Interviewer: The target is a rhodanese-related sulfurtransferase from Lachnoclostridium.

Target sequence: MSLITIAAKDLMKYIGENSVLIDLREESEYKEGHIPGAVNIVYKGVNETIIDYPKDMVLIFCCDRGNSSLLLGRHYSSLGYKVINVYGGFRAYRGEITVD

Starting minibinder sequence: MRFVVMTENGPEGIELPPLPESEEEILLMRERMRELLEKLLKDPKEREEKLNEAHEAYKEYVEVYKYYYEYYEDDDPELVIHV

A model of the two together, with the target as the first chain:
């Protein structure tokens, strides 16, 4: 199994030492506030959004509302990644926000 | 695909069709998810909240899966909620 969809409130249960939380929103949105530890890789489309992490790293995708993260997640899971998709996206997240 | 409820005693789940044939089938799957949650959660407010979250996530998955099913035939995704 290589694709799991979870609720935003459960996200921190899945953050680990061999995972990366990827915020797929526009750079301006990311800079206005993002989930601590998230890296920004702007969604450009399923085939145009390049993720260059090792295949053994768990990819955790979060976008604004959830659609882009599911589309991209299915794509990268088909390439052999373990993928976690956060449904409802950043809009559903109620935890700590940073601007770092 | 599977709908999985992660409990303190481990996962419990049911199978959901990734390509339901109708809105009626989607609603039937909602009731199957409700049945599982009723066995695992006693608080009616929490059950309805979790069910609504799961149902919306399932509908989103179905919408996306419709367009890409033929490219991902070995796909066995999970929708996971924690109780």

Designer: All the structures and binding outcomes we discuss come from computation, and none from measurement.

Interviewer: What does R2K do, in the binder's first strand?

Designer: It leaves predicted binding about the same. Neither arginine nor lysine stays in touch with the target, and the positive charge is preserved. The starting design remains the parent, the one to beat.

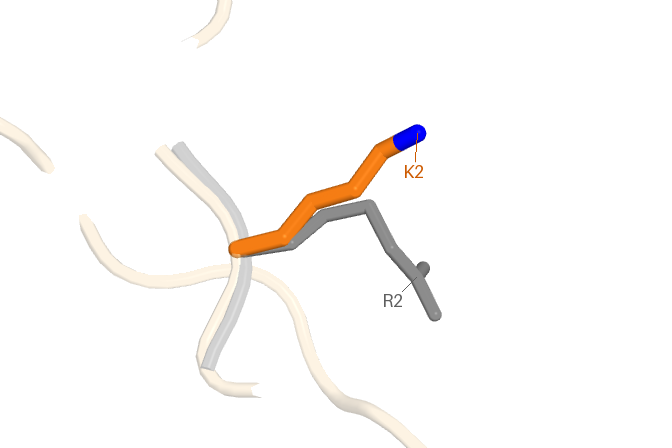
R2K, with no target residue near enough to draw; close-ups show old side chains in gray, new ones in orange and target residues in blue. Each close-up shows one of several predicted models, with close polar atoms joined by dashes; a bond that most other predictions lack is treated as absent in the text.

Interviewer: How about P77L, in the loop before the third strand, with H82I on that strand?

Designer: That candidate is a far poorer predicted binder. In the parent, P77 rests against target L3, while H82 touches target D10, K13 and Y14 and hydrogen-bonds to Y14. Leucine gives up proline's rigidity, and isoleucine's side chain cannot hydrogen-bond. The candidate has no reliable placement on the target, and either replacement could be responsible.

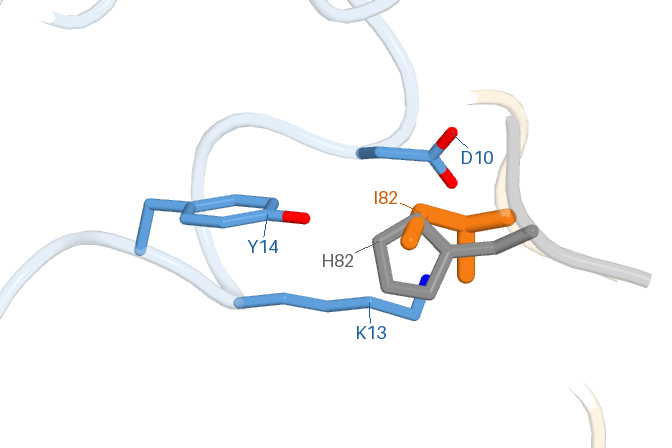
H82I overlaid on the parent's pose, beside target D10, K13 and Y14.

Interviewer: And D75I, in that same loop?

Designer: It is computed to be highly unfavorable. D75 forms a salt bridge with target R74, whereas with isoleucine the binder's position becomes uncertain. A hydrocarbon cannot pair with arginine's charge, so the lost bridge is a plausible cause.

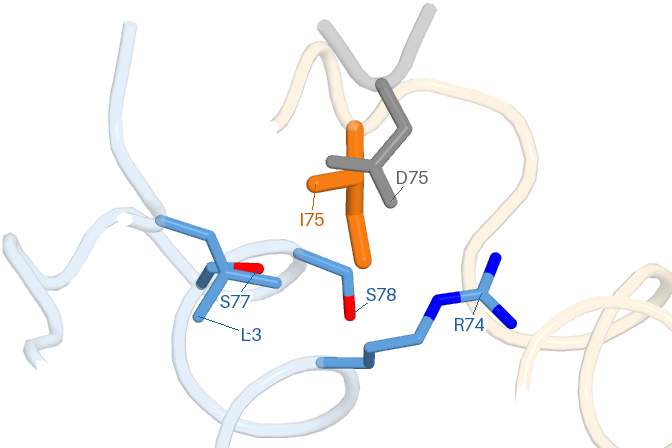
D75I overlaid on the parent's pose, near target L3, R74, S77 and S78.

Interviewer: What comes of E53F in the second helix, together with V80I in the third strand?

Designer: They make a much better predicted binder. E53 has a salt bridge with target K9 and touches target Y87. Phenylalanine gives up the bridge but lies against target I6, A7 and Y87, a largely nonpolar patch that should suit a ring. I80, like valine, touches target I4 and makes a backbone hydrogen bond with T5.

The gain comes even though binder E60 loses its hydrogen bond to the backbone of target N67, and binder Y72 leaves target H75. I cannot divide the credit here, and both replacements go into the new parent.

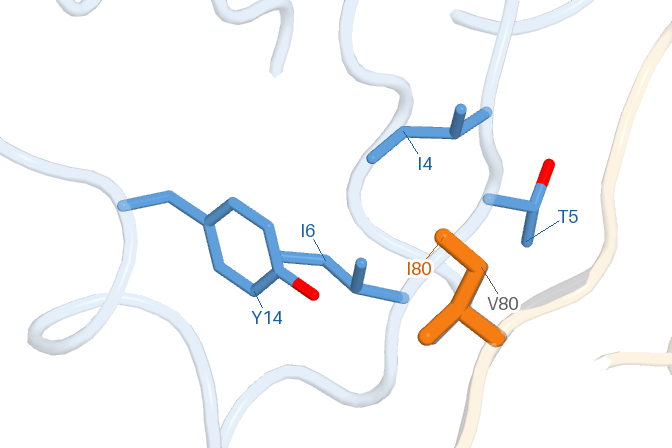
V80I among target I4, T5, I6 and Y14.

Interviewer: What happens with E78I, in the third strand?

Designer: The result is a far poorer predicted binder. Both residues make backbone hydrogen bonds with target L3 and T5, but only glutamate also touches I4. Binder V64 loses contact with target N67 too. Isoleucine usually suits strands, so perhaps this site needs glutamate's reach or polarity.

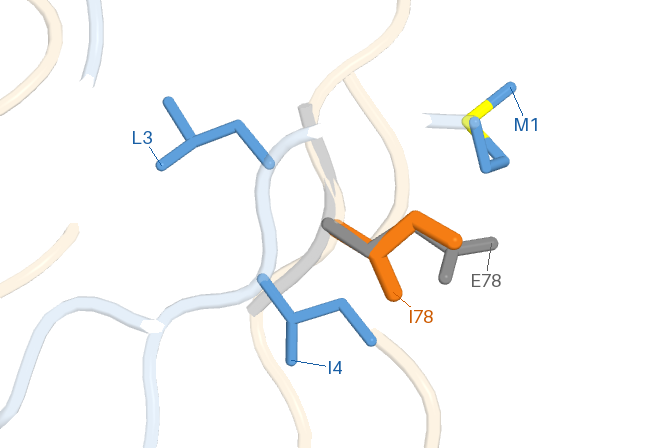
E78I near target M1, L3 and I4.

Interviewer: Suppose we combine V64M in the second helix with L79F in the third strand?

Designer: That is computed to be unfavorable. V64 touches target N67, L70 and L71; methionine keeps the leucines and exchanges N67 for R74. F79 sits against target T5, as leucine does. Elsewhere, binder E60 leaves target N67 and binder Y65 leaves target R74. These shifts don't reveal which replacement is costly.

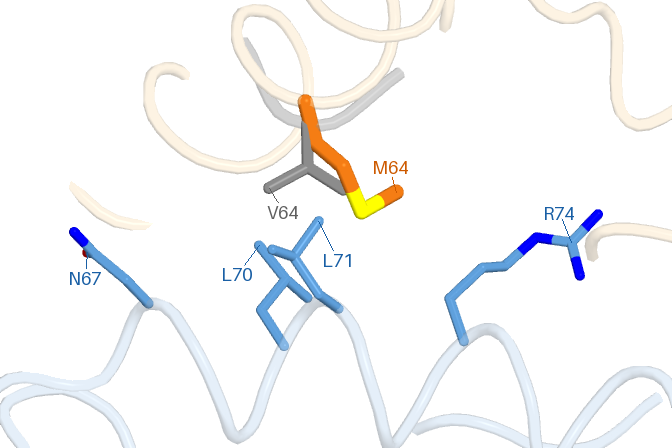
V64M beside target N67, L70, L71 and R74.

Interviewer: How does F53I with E78R fare?

Designer: It is a much poorer predicted binder, with no trustworthy bound arrangement. It removes the ring that covers target I6, A7 and Y87, and reverses the charge of the residue beside target I4. Either change might unsettle the interface.

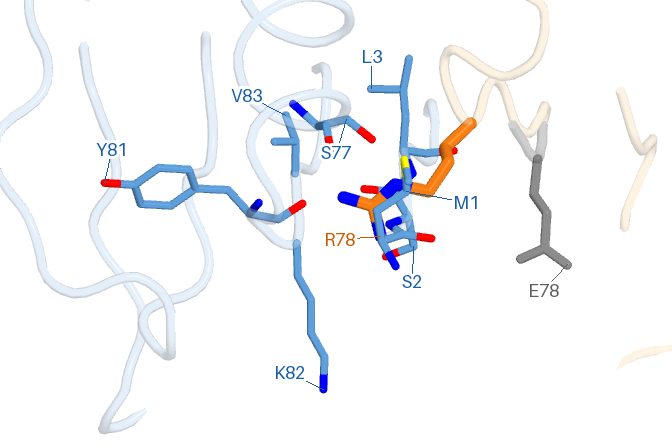
E78R overlaid on the parent's pose, with target M1, S2, L3, S77, Y81, K82 and V83.

Interviewer: What about Y65P in the second helix and Y71F in the loop after it?

Designer: The pair is computed to be strongly unfavorable. Y65 leans on target R74, but proline makes no lasting contact. Y71 has no stable target partner, and phenylalanine only grazes target S78. Binder Y69 gains contact with target R74, among other rearrangements, while binder D75 loses its salt bridge there. Proline may distort the helix, since it lacks a backbone hydrogen-bond donor, though its effect is not isolated.

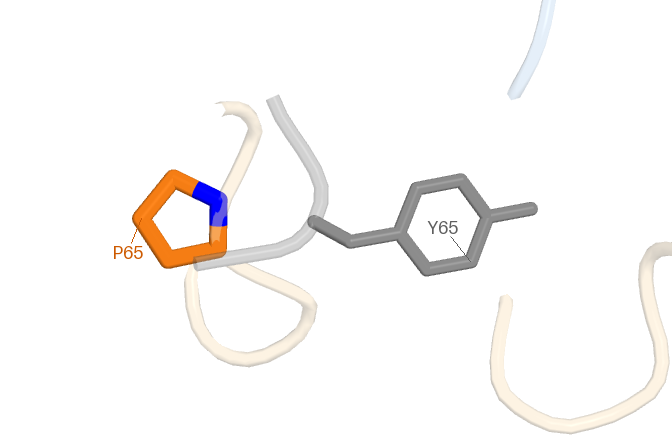
Y65P with the parent overlaid on the candidate's pose, and no target residue near enough to draw.

Interviewer: And F53V paired with E78Q?

Designer: This gives a poorer predicted binder. Valine touches target Y87 but no longer reaches I6 or A7. Glutamine keeps glutamate's contact with target I4 and its backbone bonds to L3 and T5. I suspect the smaller side chain at 53, although losing the charge at 78 could also matter.

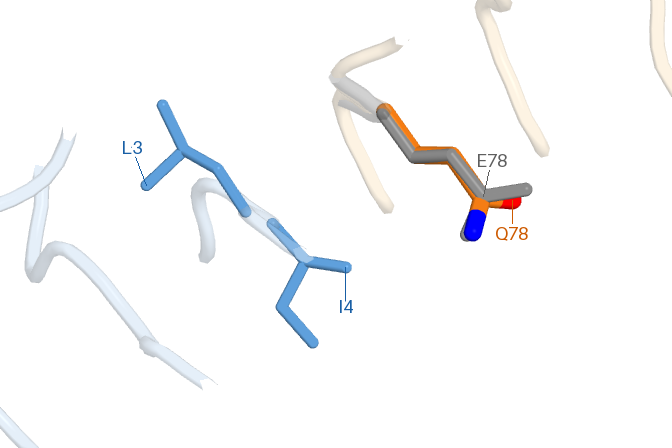
E78Q next to target L3 and I4.

Interviewer: What do V5F, in the first strand, and E78T do together?

Designer: They are computed to be very unfavorable, and no convincing pose emerges. Binder V5 has no regular target contact, so a bulky ring there might disturb the binder's own fold. Threonine, short and branched, might fail to reach target I4 as E78 does. Both explanations are tentative.

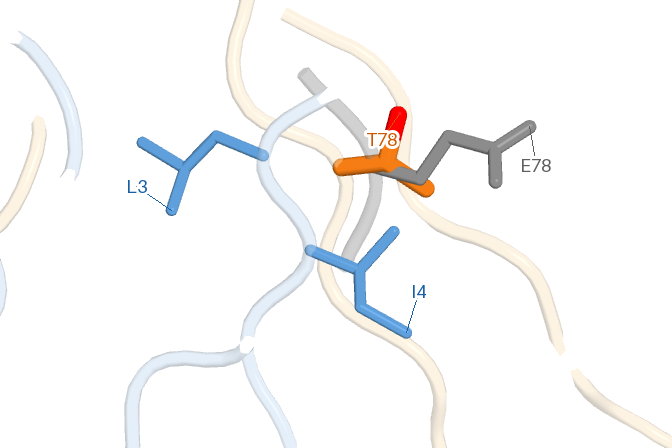
E78T alongside target L3 and I4.

Interviewer: What does H82I do alone?

Designer: It yields a far poorer predicted binder. Histidine's contacts with target D10, K13 and Y14 disappear, including the hydrogen bond, and the pose shifts. I82 instead touches target I4 and bonds to the backbone of T5, which is I80's role in the parent. Binder E78 gains a backbone bond to target M1. The strand appears to slide along its partner, suggesting that histidine helps hold it in register.

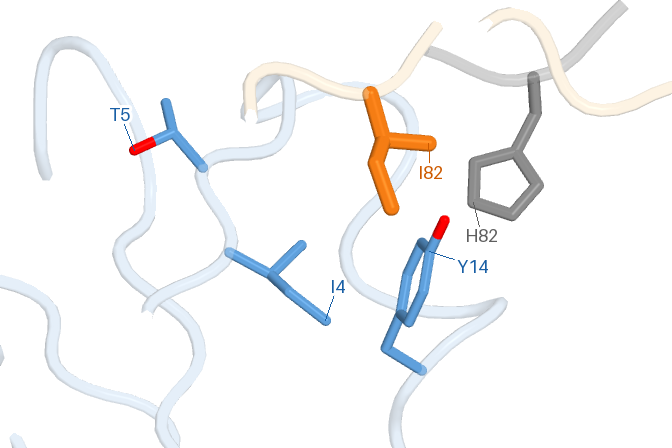
H82I with the parent overlaid on the candidate's pose, near target I4, T5 and Y14.

Interviewer: And F53L by itself?

Designer: Leucine is computed to be unfavorable. It keeps target A7 and Y87 but loses I6, and binder E60 regaining its hydrogen bond to target N67 does not make up the difference. Valine also misses I6, so being hydrophobic seems insufficient: the ring's breadth probably lets it span the patch.

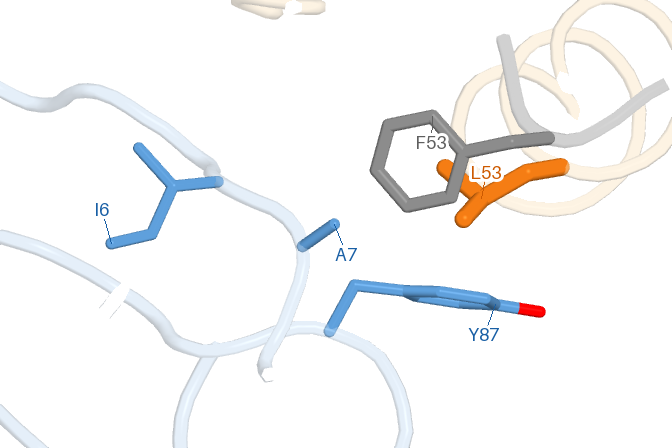
F53L beside target I6, A7 and Y87.

Interviewer: What about V64M without another replacement?

Designer: This candidate is a far better predicted binder, and it becomes the parent. Methionine again keeps target L70 and L71 and trades N67 for R74. Its long, flexible side chain seems suited to lying across the leucines and reaching arginine's hydrocarbon stem. Binder Y69 now touches target L71 and R74 and hydrogen-bonds to L71's backbone.

Binder E60 and Y65 lose the same contacts as in the candidate combining V64M with L79F. That comparison points to L79F as the liability, at least alongside methionine, although its retained contact with target T5 doesn't explain why.

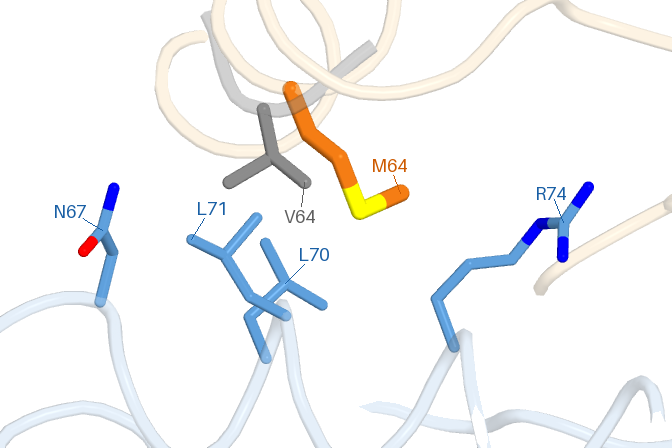
V64M with target N67, L70, L71 and R74 around it.

Interviewer: How do M64S and L79K turn out?

Designer: Together they make a much poorer predicted binder, which cannot be placed with confidence. Serine is probably too small and polar to cover target L70, L71 and R74 as methionine does. Lysine brings a charge where leucine meets target T5. Their separate costs are unknown.

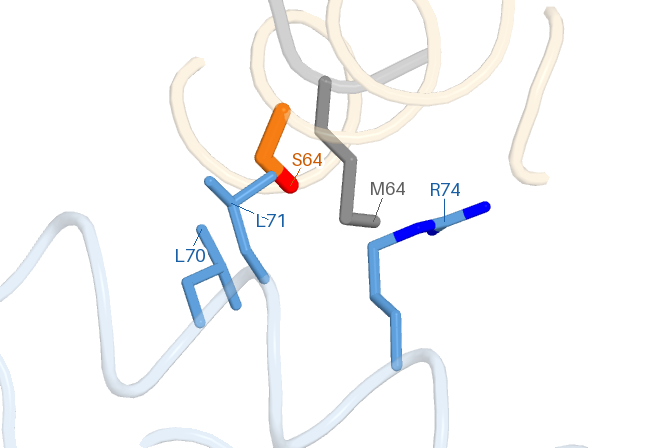
M64S near target L70, L71 and R74.

Interviewer: What follows from Y61N, in the second helix, plus E78V?

Designer: The combination is computed to be highly unfavorable. Y61 touches target L3, T5 and L70 and hydrogen-bonds to T5, linking the target's strand and helix. Asparagine offers only a hydrogen bond to target R74. V78 keeps the backbone pairing but loses target I4, as isoleucine does. Binder Y69 also leaves target L71, while binder Y72 gains contacts along that helix. Both replacements could contribute to the drop.

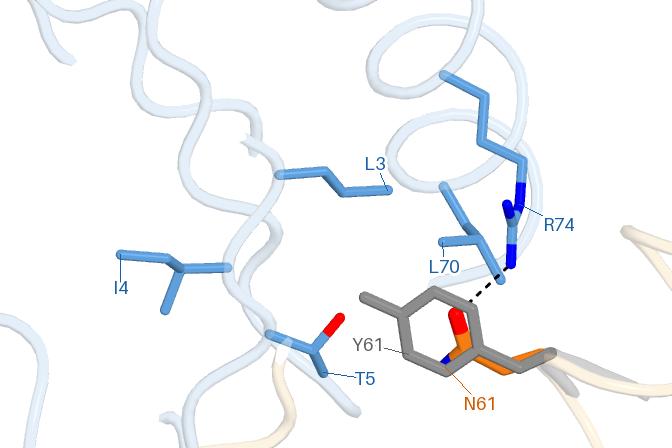
Y61N among target L3, I4, T5, L70 and R74.

Interviewer: And E60I with Y61L, both in the second helix?

Designer: That is a far poorer predicted binder. I60 touches target Y87 just as glutamate does. L61 keeps target L70 but loses L3 and T5, having neither tyrosine's reach nor its hydroxyl, and binder F53 slips off target I6. The missing tyrosine is my main suspect, though E60I may share the cost.

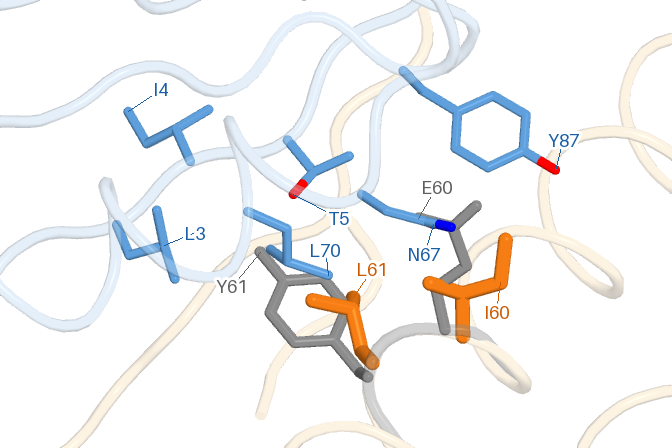
Y61L and E60I with target L3, I4, T5, N67, L70 and Y87.

Interviewer: Which design comes out best overall?

Designer: The one carrying E53F, V64M and V80I. It is a far better predicted binder than the starting design, and its interface is modelled with confidence.

Final sequence: MRFVVMTENGPEGIELPPLPESEEEILLMRERMRELLEKLLKDPKEREEKLNFAHEAYKEYVEMYKYYYEYYEDDDPELIIHV

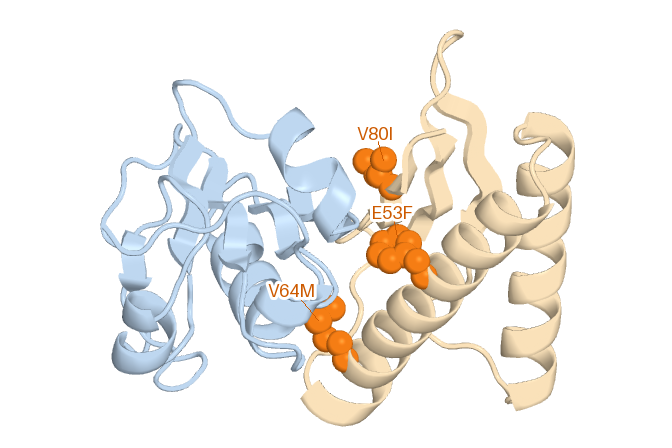
The whole final complex, with the target in pale blue, the binder in pale orange and the side chains that differ from the start as orange spheres.

Interviewer: What does this target want from a binder?

Designer: The predictions favor a helix that covers the target's nonpolar patches. That means a broad aromatic side chain at binder position 53 over target I6, A7 and Y87, and a long, flexible hydrophobic one at 64 over target L70, L71 and R74. Tyrosine at 61 appears to suit the space between target L3, T5 and L70, though it is only replaced in pairs.

They also favor a strand whose backbone pairs with target L3 and T5, through binder positions 78 and 80. Glutamate is preferred at 78, leucine at 79 and histidine at 82, where it bonds to target Y14. Isoleucine fits at 80, though its own benefit is unproven. In the preceding loop, aspartate at 75 supplies a charge partner for target R74.

The predictions argue against isoleucine at 75, 78 or 82, smaller aliphatic side chains at 53, a ring at 79 and probably proline within the helix. They reward hydrophobic bulk selectively, with the polar anchors left in place.